The target was the small CPxCG-related zinc finger protein.

Target sequence: MACSLCRSEQLAFPVPDVAREHLPDDRPGAALCTRCLAVEPVDDPPPERPVFSGSIPGFPDGEAGAIVACLFALVDSLALYRAEISALASEAERRGVDVLLLVDRLASTDGVEPYFDVSRRSRQLAQLLYE

Starting nanobody, numbered sequentially along the chain: QWQLVESGGGLVQAGGSLRLSCTASGFTVSDVLMGWYRQTAGNEREWVAWIYTSGGAIYADSVKGRFTISRDNAKNTVYLQMNSLKPEDTAVYYCAAFEDLFRKGGGGIYWGQGTPVTVSS

The two are predicted to dock like this:
Amino acid sequence: MACSLCRSEQLAFPVPDVAREHLPDDRPGAALCTRCLAVEPVDDPPPERPVFSGSIPGFPDGEAGAIVACLFALVDSLALYRAEISALASEAERRGVDVLLLVDRLASTDGVEPYFDVSRRSRQLAQLLYE
Amino acid sequence: QWQLVESGGGLVQAGGSLRLSCTASGFTVSDVLMGWYRQTAGNEREWVAWIYTSGGAIYADSVKGRFTISRDNAKNTVYLQMNSLKPEDTAVYYCAAFEDLFRKGGGGIYWGQGTPVTVSS
Repeated sequence: MACSLCRSEQLAFPVPDVAREHLPDDRPGAALCTRCLAVEPVDDPPPERPVFSGSIPGFPDGEAGAIVACLFALVDSLALYRAEISALASEAERRGVDVLLLVDRLASTDGVEPYFDVSRRSRQLAQLLYE
Repeated sequence: QWQLVESGGGLVQAGGSLRLSCTASGFTVSDVLMGWYRQTAGNEREWVAWIYTSGGAIYADSVKGRFTISRDNAKNTVYLQMNSLKPEDTAVYYCAAFEDLFRKGGGGIYWGQGTPVTVSS
């Protein structure tokens, strides 16, 4: 699978039920780019989640990782999806993920060049989550 | 009917400079992620640079310090200033715009027609 933005490897996964109601697209799966973290909807995802940390150092595994990937799908349109992003961040944090810390760590990870402006979106996320 | 039109490509000697332009219609360049890509024959398009909606920029390692992406919102145009050009920079350069891929009805990735750049030894 090749990312539409940077052509790097993607990790396809089924969208978790807890995340589905927060995505504007209703396709059953999504694919996370291992380089730019862009997320594309997928019609026919594999039945099992990949090990995200195997391809992206420090990325959360399991359902928490899938929820974070869904958050990254929306983060560059934060003004449009404020409620959805807040809900996804809460679900990830309930599962032990510090979303702000994760975003900062990923931005400084070799081989990761996020499609979204980490400095701007980190500030916006901090305001959204702690207002 | 988002459209992107590149210009400014041409033949230049190694060590020289070129400035590429990408004029957009149907949308505002400051509202979306914009980027430059390049492609050599027989290869896939390679990412060169992105400019975020904030105006911040990020570059591929191969062009850092030599290329600068910028934006003129009044002209709805994105630029790529290419300095210290090398023969390996020879490619067709494409402008790209990225609409929200999860938007209902499907987002999109929009490409210009490309502008060829040749850097001679």

All structures and binding changes described here were predicted by a computational model, and none was observed experimentally.

## Mutant 1

The nanobody first received L33→I + D100→N + F102→L. In CDR1, L33 had only grazed target L5, D76 and Y115. In CDR3, D100 had hydrogen-bonded to target Y81, and F102 had rested against target P24, D25, V39, E40, P41 and A73. The predicted effect was strongly negative, and the starting design remained the running best. No reliable binding pose emerged, and the replacements could not be judged individually.

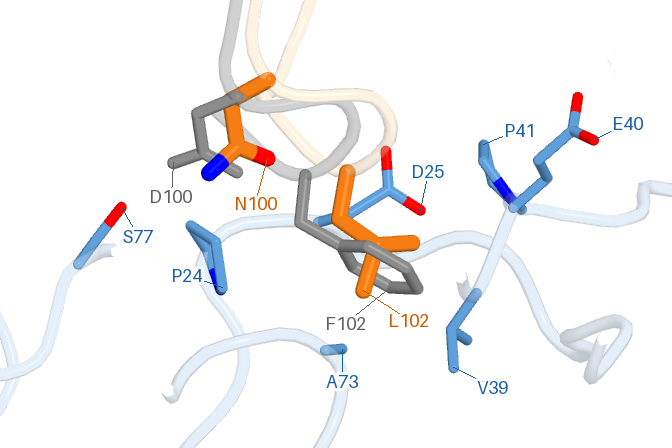
Binder F102→L and D100→N, with old side chains gray, new ones orange, and target residues, including P24, D25, V39 and A73, blue. Here and below, any dashes link polar atoms that lie close in one sampled model; the text follows the consensus of the predictions, so the two can differ.

## Mutant 2

L33→I was next tested alone, altering the light contact with target L5, D76 and Y115. By the model, this mutant was far less likely to bind, and its placement was uncertain. Such marginal contacts did not explain the loss, although isoleucine's branch near the backbone may have disturbed neighbouring binder residues.

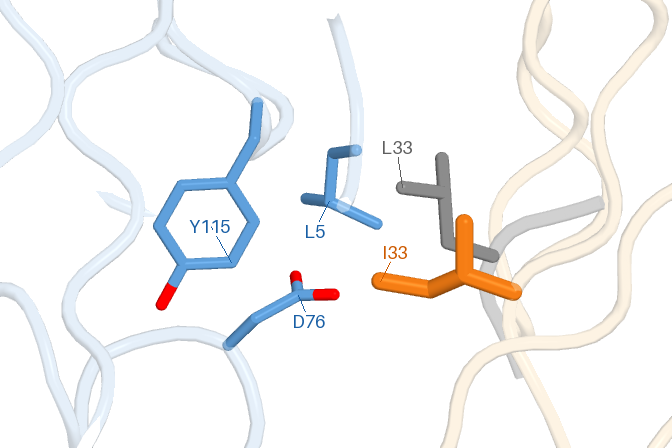
Binder L33→I beside target L5, D76 and Y115.

## Mutant 3

G56→R + L101→M + F102→H involved two binder loops. G56 in CDR2 had scarcely reached target D117, while in CDR3, L101 had lain against target E40 and F102 had occupied the patch around target D25, V39 and A73. The modelled interface improved, and this mutant became the running best.

R56 formed a salt bridge with target D117, and M101 reached target P41 as well as E40. H102 made backbone and side-chain hydrogen bonds with target D25, bonded to the backbone of target V39, and touched target L74. Both charge pairing and a ring able to form hydrogen bonds plausibly helped, but their contributions were not separated.

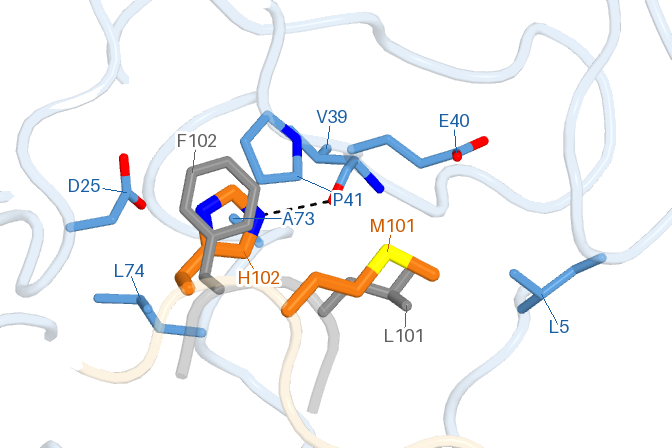
Binder F102→H and L101→M near target D25, V39, E40, P41 and L74.

## Mutant 4

M101→V shortened the CDR3 side chain that lay along target strand residues E40 and P41. The replacement was predicted to be very harmful, and no dependable complex was obtained. Valine, short and branched close to the backbone, may have lacked the reach of methionine or leucine.

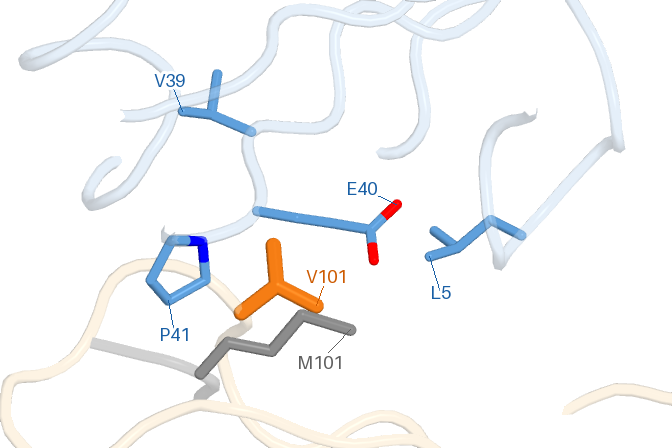
Binder M101→V, overlaid on the earlier pose, with target L5, V39, E40 and P41.

## Mutant 5

L33→I + Y52→N + H102→Y touched every CDR. L33 had brushed target L5, Y52 had bonded to the backbone of target P114 and leaned on target Y115, F116 and D117, and H102 had bonded to target D25 and V39. By the score, the mutant was far inferior to the running best.

I33 met target L5, and N52 bonded to the backbone of target Y115 without replacing the ring's packing. Y102 stayed in its patch and gained a backbone hydrogen bond to target Y81, but lost histidine's bonds. Elsewhere, binder W47 met target C6 and R35, and R56 paired with target E113, while binder W50, T53 and S54 lost links to target C36, R120 and D117, respectively. This suggested a shifted pose, attributable to no single replacement.

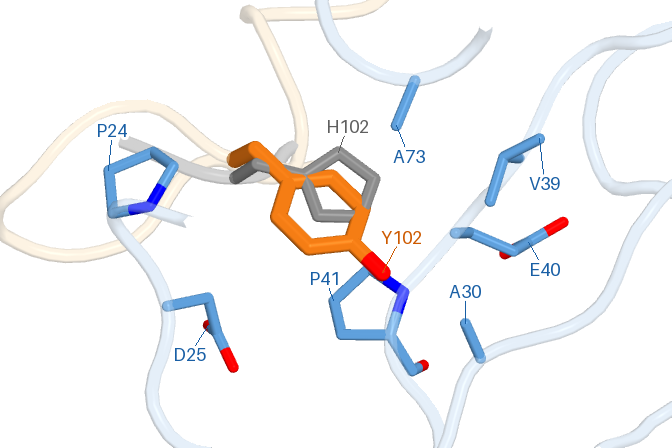
Binder H102→Y among target P24, D25, V39, E40, P41 and A73.

## Mutant 6

T53→W enlarged the CDR2 residue that had hydrogen-bonded to R120 on a target helix. The modelled interface deteriorated sharply, leaving no trustworthy pose. Tryptophan removed the hydroxyl and was probably too bulky for this site.

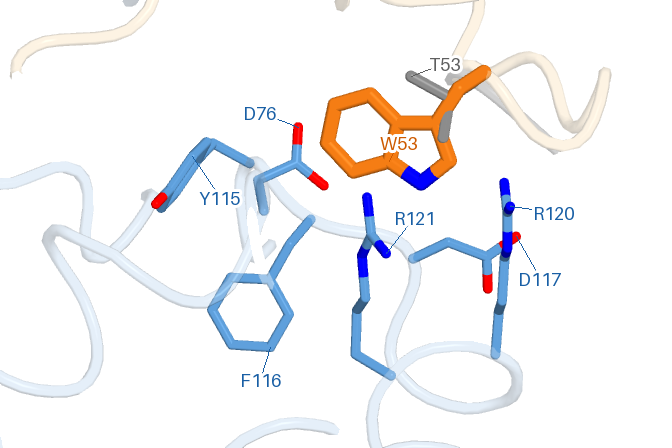
Binder T53→W, superimposed on the earlier pose, near target D117, R120 and R121.

## Mutant 7

The adjacent replacement, S54→P, removed a serine hydrogen-bonded to target D117. Its predicted effect was strongly negative. Proline rested against target D117 and R120, but the bond was gone. Packing apparently could not substitute for a donor to the aspartate, and proline may also have strained CDR2.

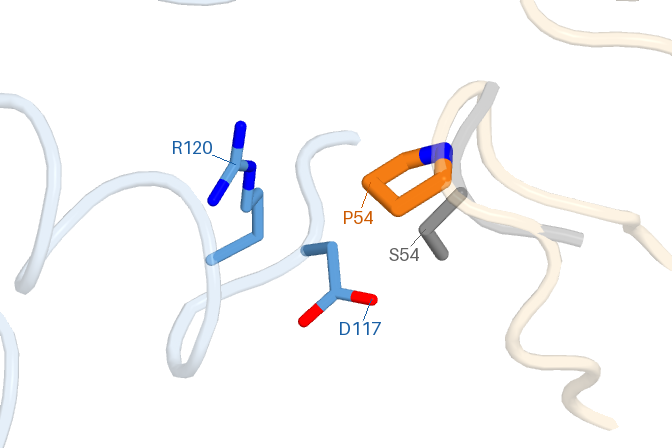
Binder S54→P beside target D117 and R120.

## Mutant 8

M101→H put a polar ring where the binder's methionine had contacted target E40 and P41. The model rated this mutant much less likely to bind and could not place it reliably. A rigid ring may have fitted the strand less well than a flexible, nonpolar chain.

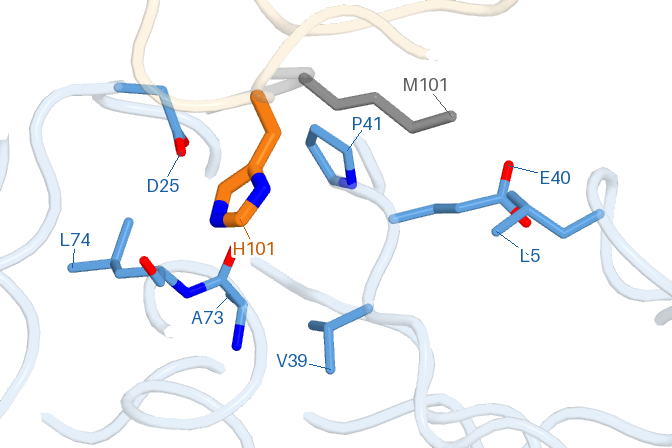
Binder M101→H, laid onto the earlier pose, near target V39, E40 and P41.

## Mutant 9

Y52→D exchanged the CDR2 tyrosine lying along target P114 to D117 for a short acid. The modelled interface deteriorated severely. D52 sat close to the similarly charged target D117, which lost its salt bridge with binder R56. That arginine instead bonded to the backbone of target P114, and binder L33 and W47 gained contacts with target L5 and C6, respectively. Repulsion and lost aromatic packing probably outweighed these gains.

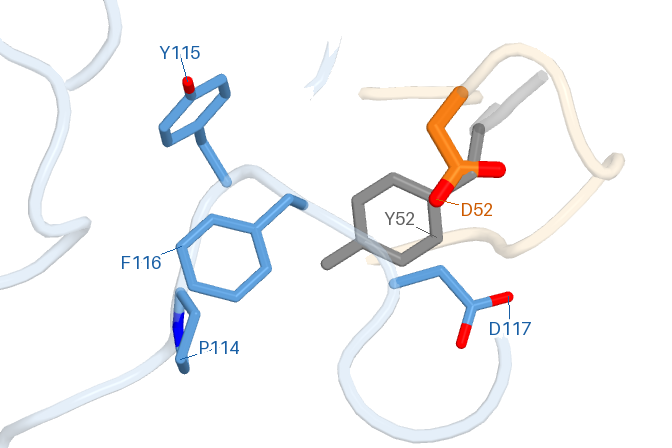
Binder Y52→D against target P114, Y115, F116 and D117.

## Mutant 10

M101→R introduced a positive charge at the binder position that had touched target E40 and P41. It proved far inferior by the score. With no credible pose, there was no evidence of a salt bridge to target E40. Nonpolar packing seemed to matter more here than complementing the nearby charge.

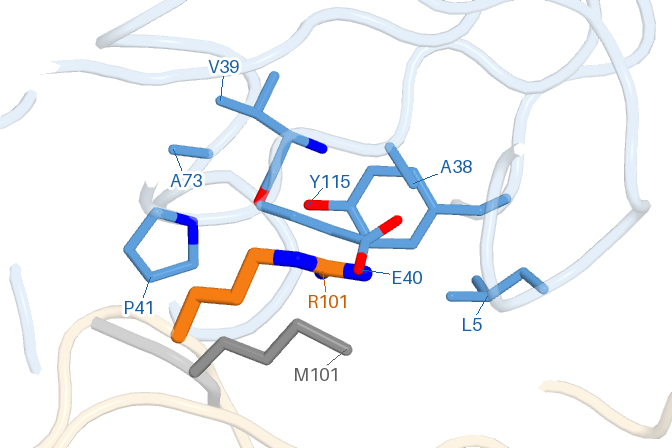
Binder M101→R, overlaid on the earlier pose, near target A38, V39, E40 and P41.

## Mutant 11

I58→M + F98→S + K104→P altered CDR2 and CDR3 residues that had rested on target E113, L5 and P24, respectively. Together they were predicted to be highly harmful. The binding geometry was unresolved. Uncovering target L5 or stiffening CDR3 with proline could have been responsible, but neither was tested alone.

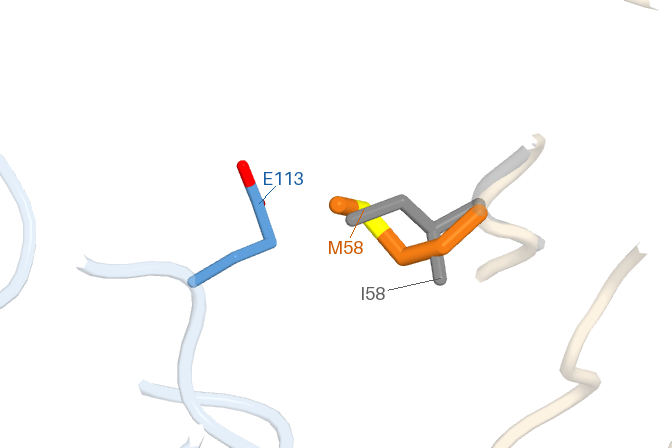
Binder I58→M, superimposed on the earlier pose, beside target E113.

## Mutant 12

H102→L removed the CDR3 ring that had bonded to target D25 and V39 and touched target P41, A73 and L74. Binding became far less likely, by the model, and no convincing pose was found. Leucine offers neither a flat ring nor side-chain hydrogen bonds, so hydrophobicity alone appeared insufficient.

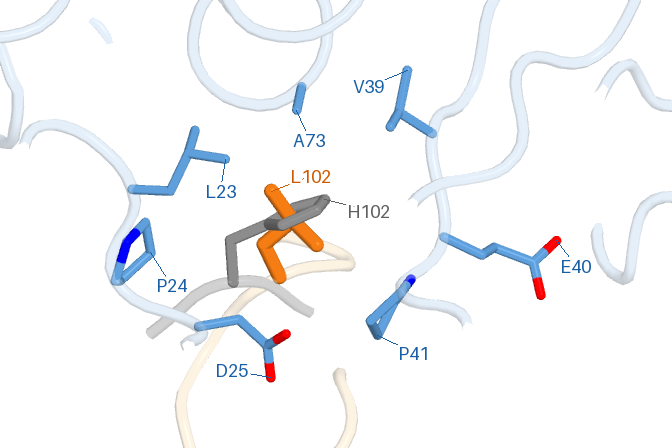
Binder H102→L among target L23, P24, D25, V39 and A73.

## Mutant 13

L33→V + Y52→S + D100→N changed the binder's faint contact with target L5, its ring along target P114 to D117, and its hydrogen bond and packing with target Y81. The predicted effect was heavily negative, with no reliable contacts to inspect. Loss of the tyrosine was a plausible cause, consistent with mutant 9, though the other replacements may have contributed.

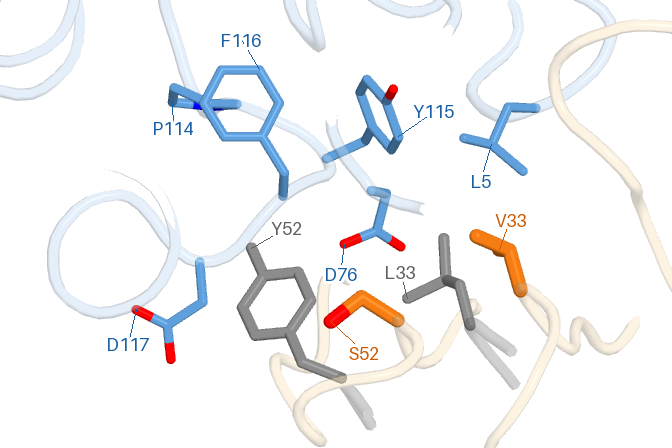
Binder Y52→S and L33→V with target L5, D76 and P114 to D117.

## Mutant 14

H102→W placed a larger ring at the CDR3 position bonded to target D25 and V39. The mutant was superior by the score and became the running best.

W102 kept the backbone-to-backbone bond with target D25 and the bond to the backbone of target V39, while extending its packing to target L23, P24, A30 and E40. Histidine's additional bond to target D25 disappeared, as did the contact of binder M101 with target P41. The indole probably filled the pocket more completely while retaining a ring NH as a donor.

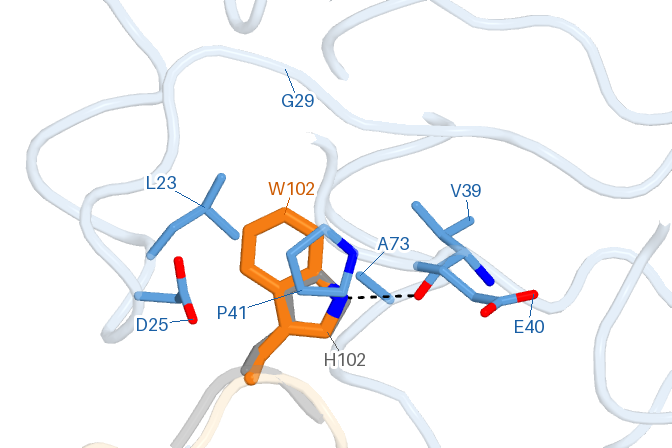
Binder H102→W among target L23, D25, G29, V39, E40, P41 and A73.

## Mutant 15

Y52→I + M101→N + W102→M replaced the binder residues that had covered target P114 to D117, touched target E40, and filled the pocket beside target V39. Relative to the new running best, the modelled interface deteriorated greatly. No secure pose remained, perhaps because both rings and their hydrogen-bond donors were lost, although the polar N101 could also have mattered.

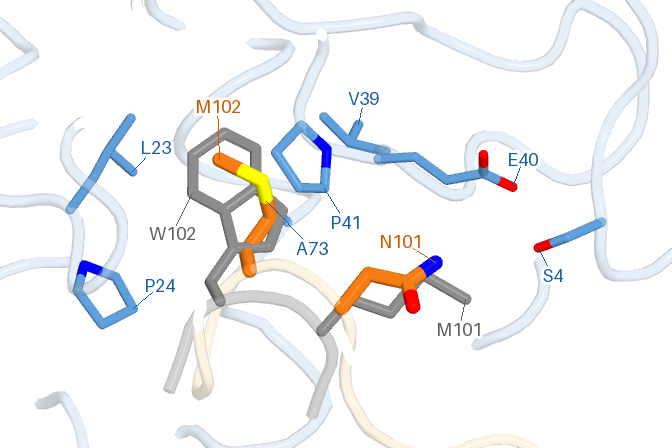
Binder W102→M and M101→N near target L23, P24, V39, E40 and P41.

## Mutant 16

Y52→S + M101→L + K104→R affected the binder's contacts with target P114 to D117, E40 and P24, respectively. This combination was predicted to be very harmful, and the nanobody could not be positioned with confidence. Since the starting design had accommodated L101 and arginine preserved lysine's charge, Y52→S was the likeliest cause, though it was not isolated.

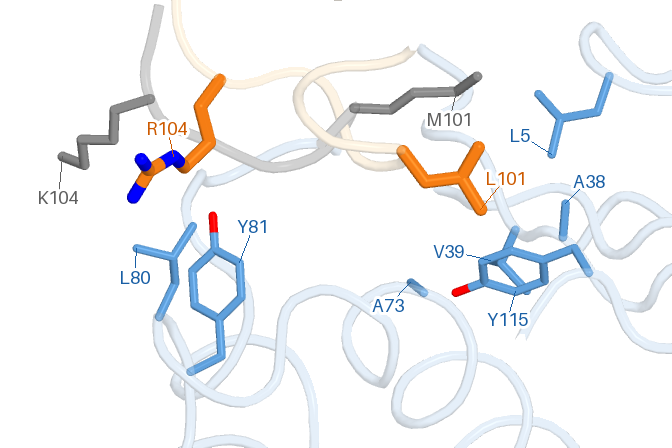
Binder M101→L and K104→R with target L5, V39, A73, L80 and Y81.

## The final design and the target's preferences

The best design overall was mutant 14, which carried G56→R + L101→M + F102→W relative to the start. It was far superior to the starting design by the score, and its interface was predicted with confidence.

Final sequence: QWQLVESGGGLVQAGGSLRLSCTASGFTVSDVLMGWYRQTAGNEREWVAWIYTSGRAIYADSVKGRFTISRDNAKNTVYLQMNSLKPEDTAVYYCAAFEDMWRKGGGGIYWGQGTPVTVSS

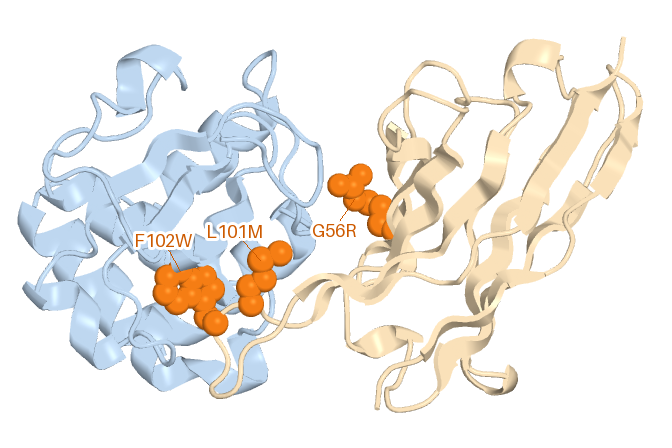
The final complex, with the target pale blue, the binder pale orange, and side chains differing from the start as orange spheres.

The predictions favored an interface carried by CDR3 and CDR2. At binder position 102, they preferred an aromatic ring with an NH donor, best supplied by tryptophan, which filled the pocket around target D25 and A73 and bonded to the backbone of target V39. Position 101 suited a flexible, nonpolar chain such as methionine or leucine. In CDR2, the model favored tyrosine at 52 along target P114 to D117, and small hydroxyl residues at 53 and 54 facing target R120 and D117. Arginine at 56 complemented target D117, although its benefit was never isolated. Binder Y37, W50 and F98 supported these regions around target L5, as did D100 at target Y81.

The predictions argued against isoleucine at binder position 33, an acid at 52, great bulk at 53, proline at 54, valine, histidine or arginine at 101, and leucine at 102. Overall, they favored filling the target's pocket while preserving the hydrogen bonds to its backbone and the polar network around its D117.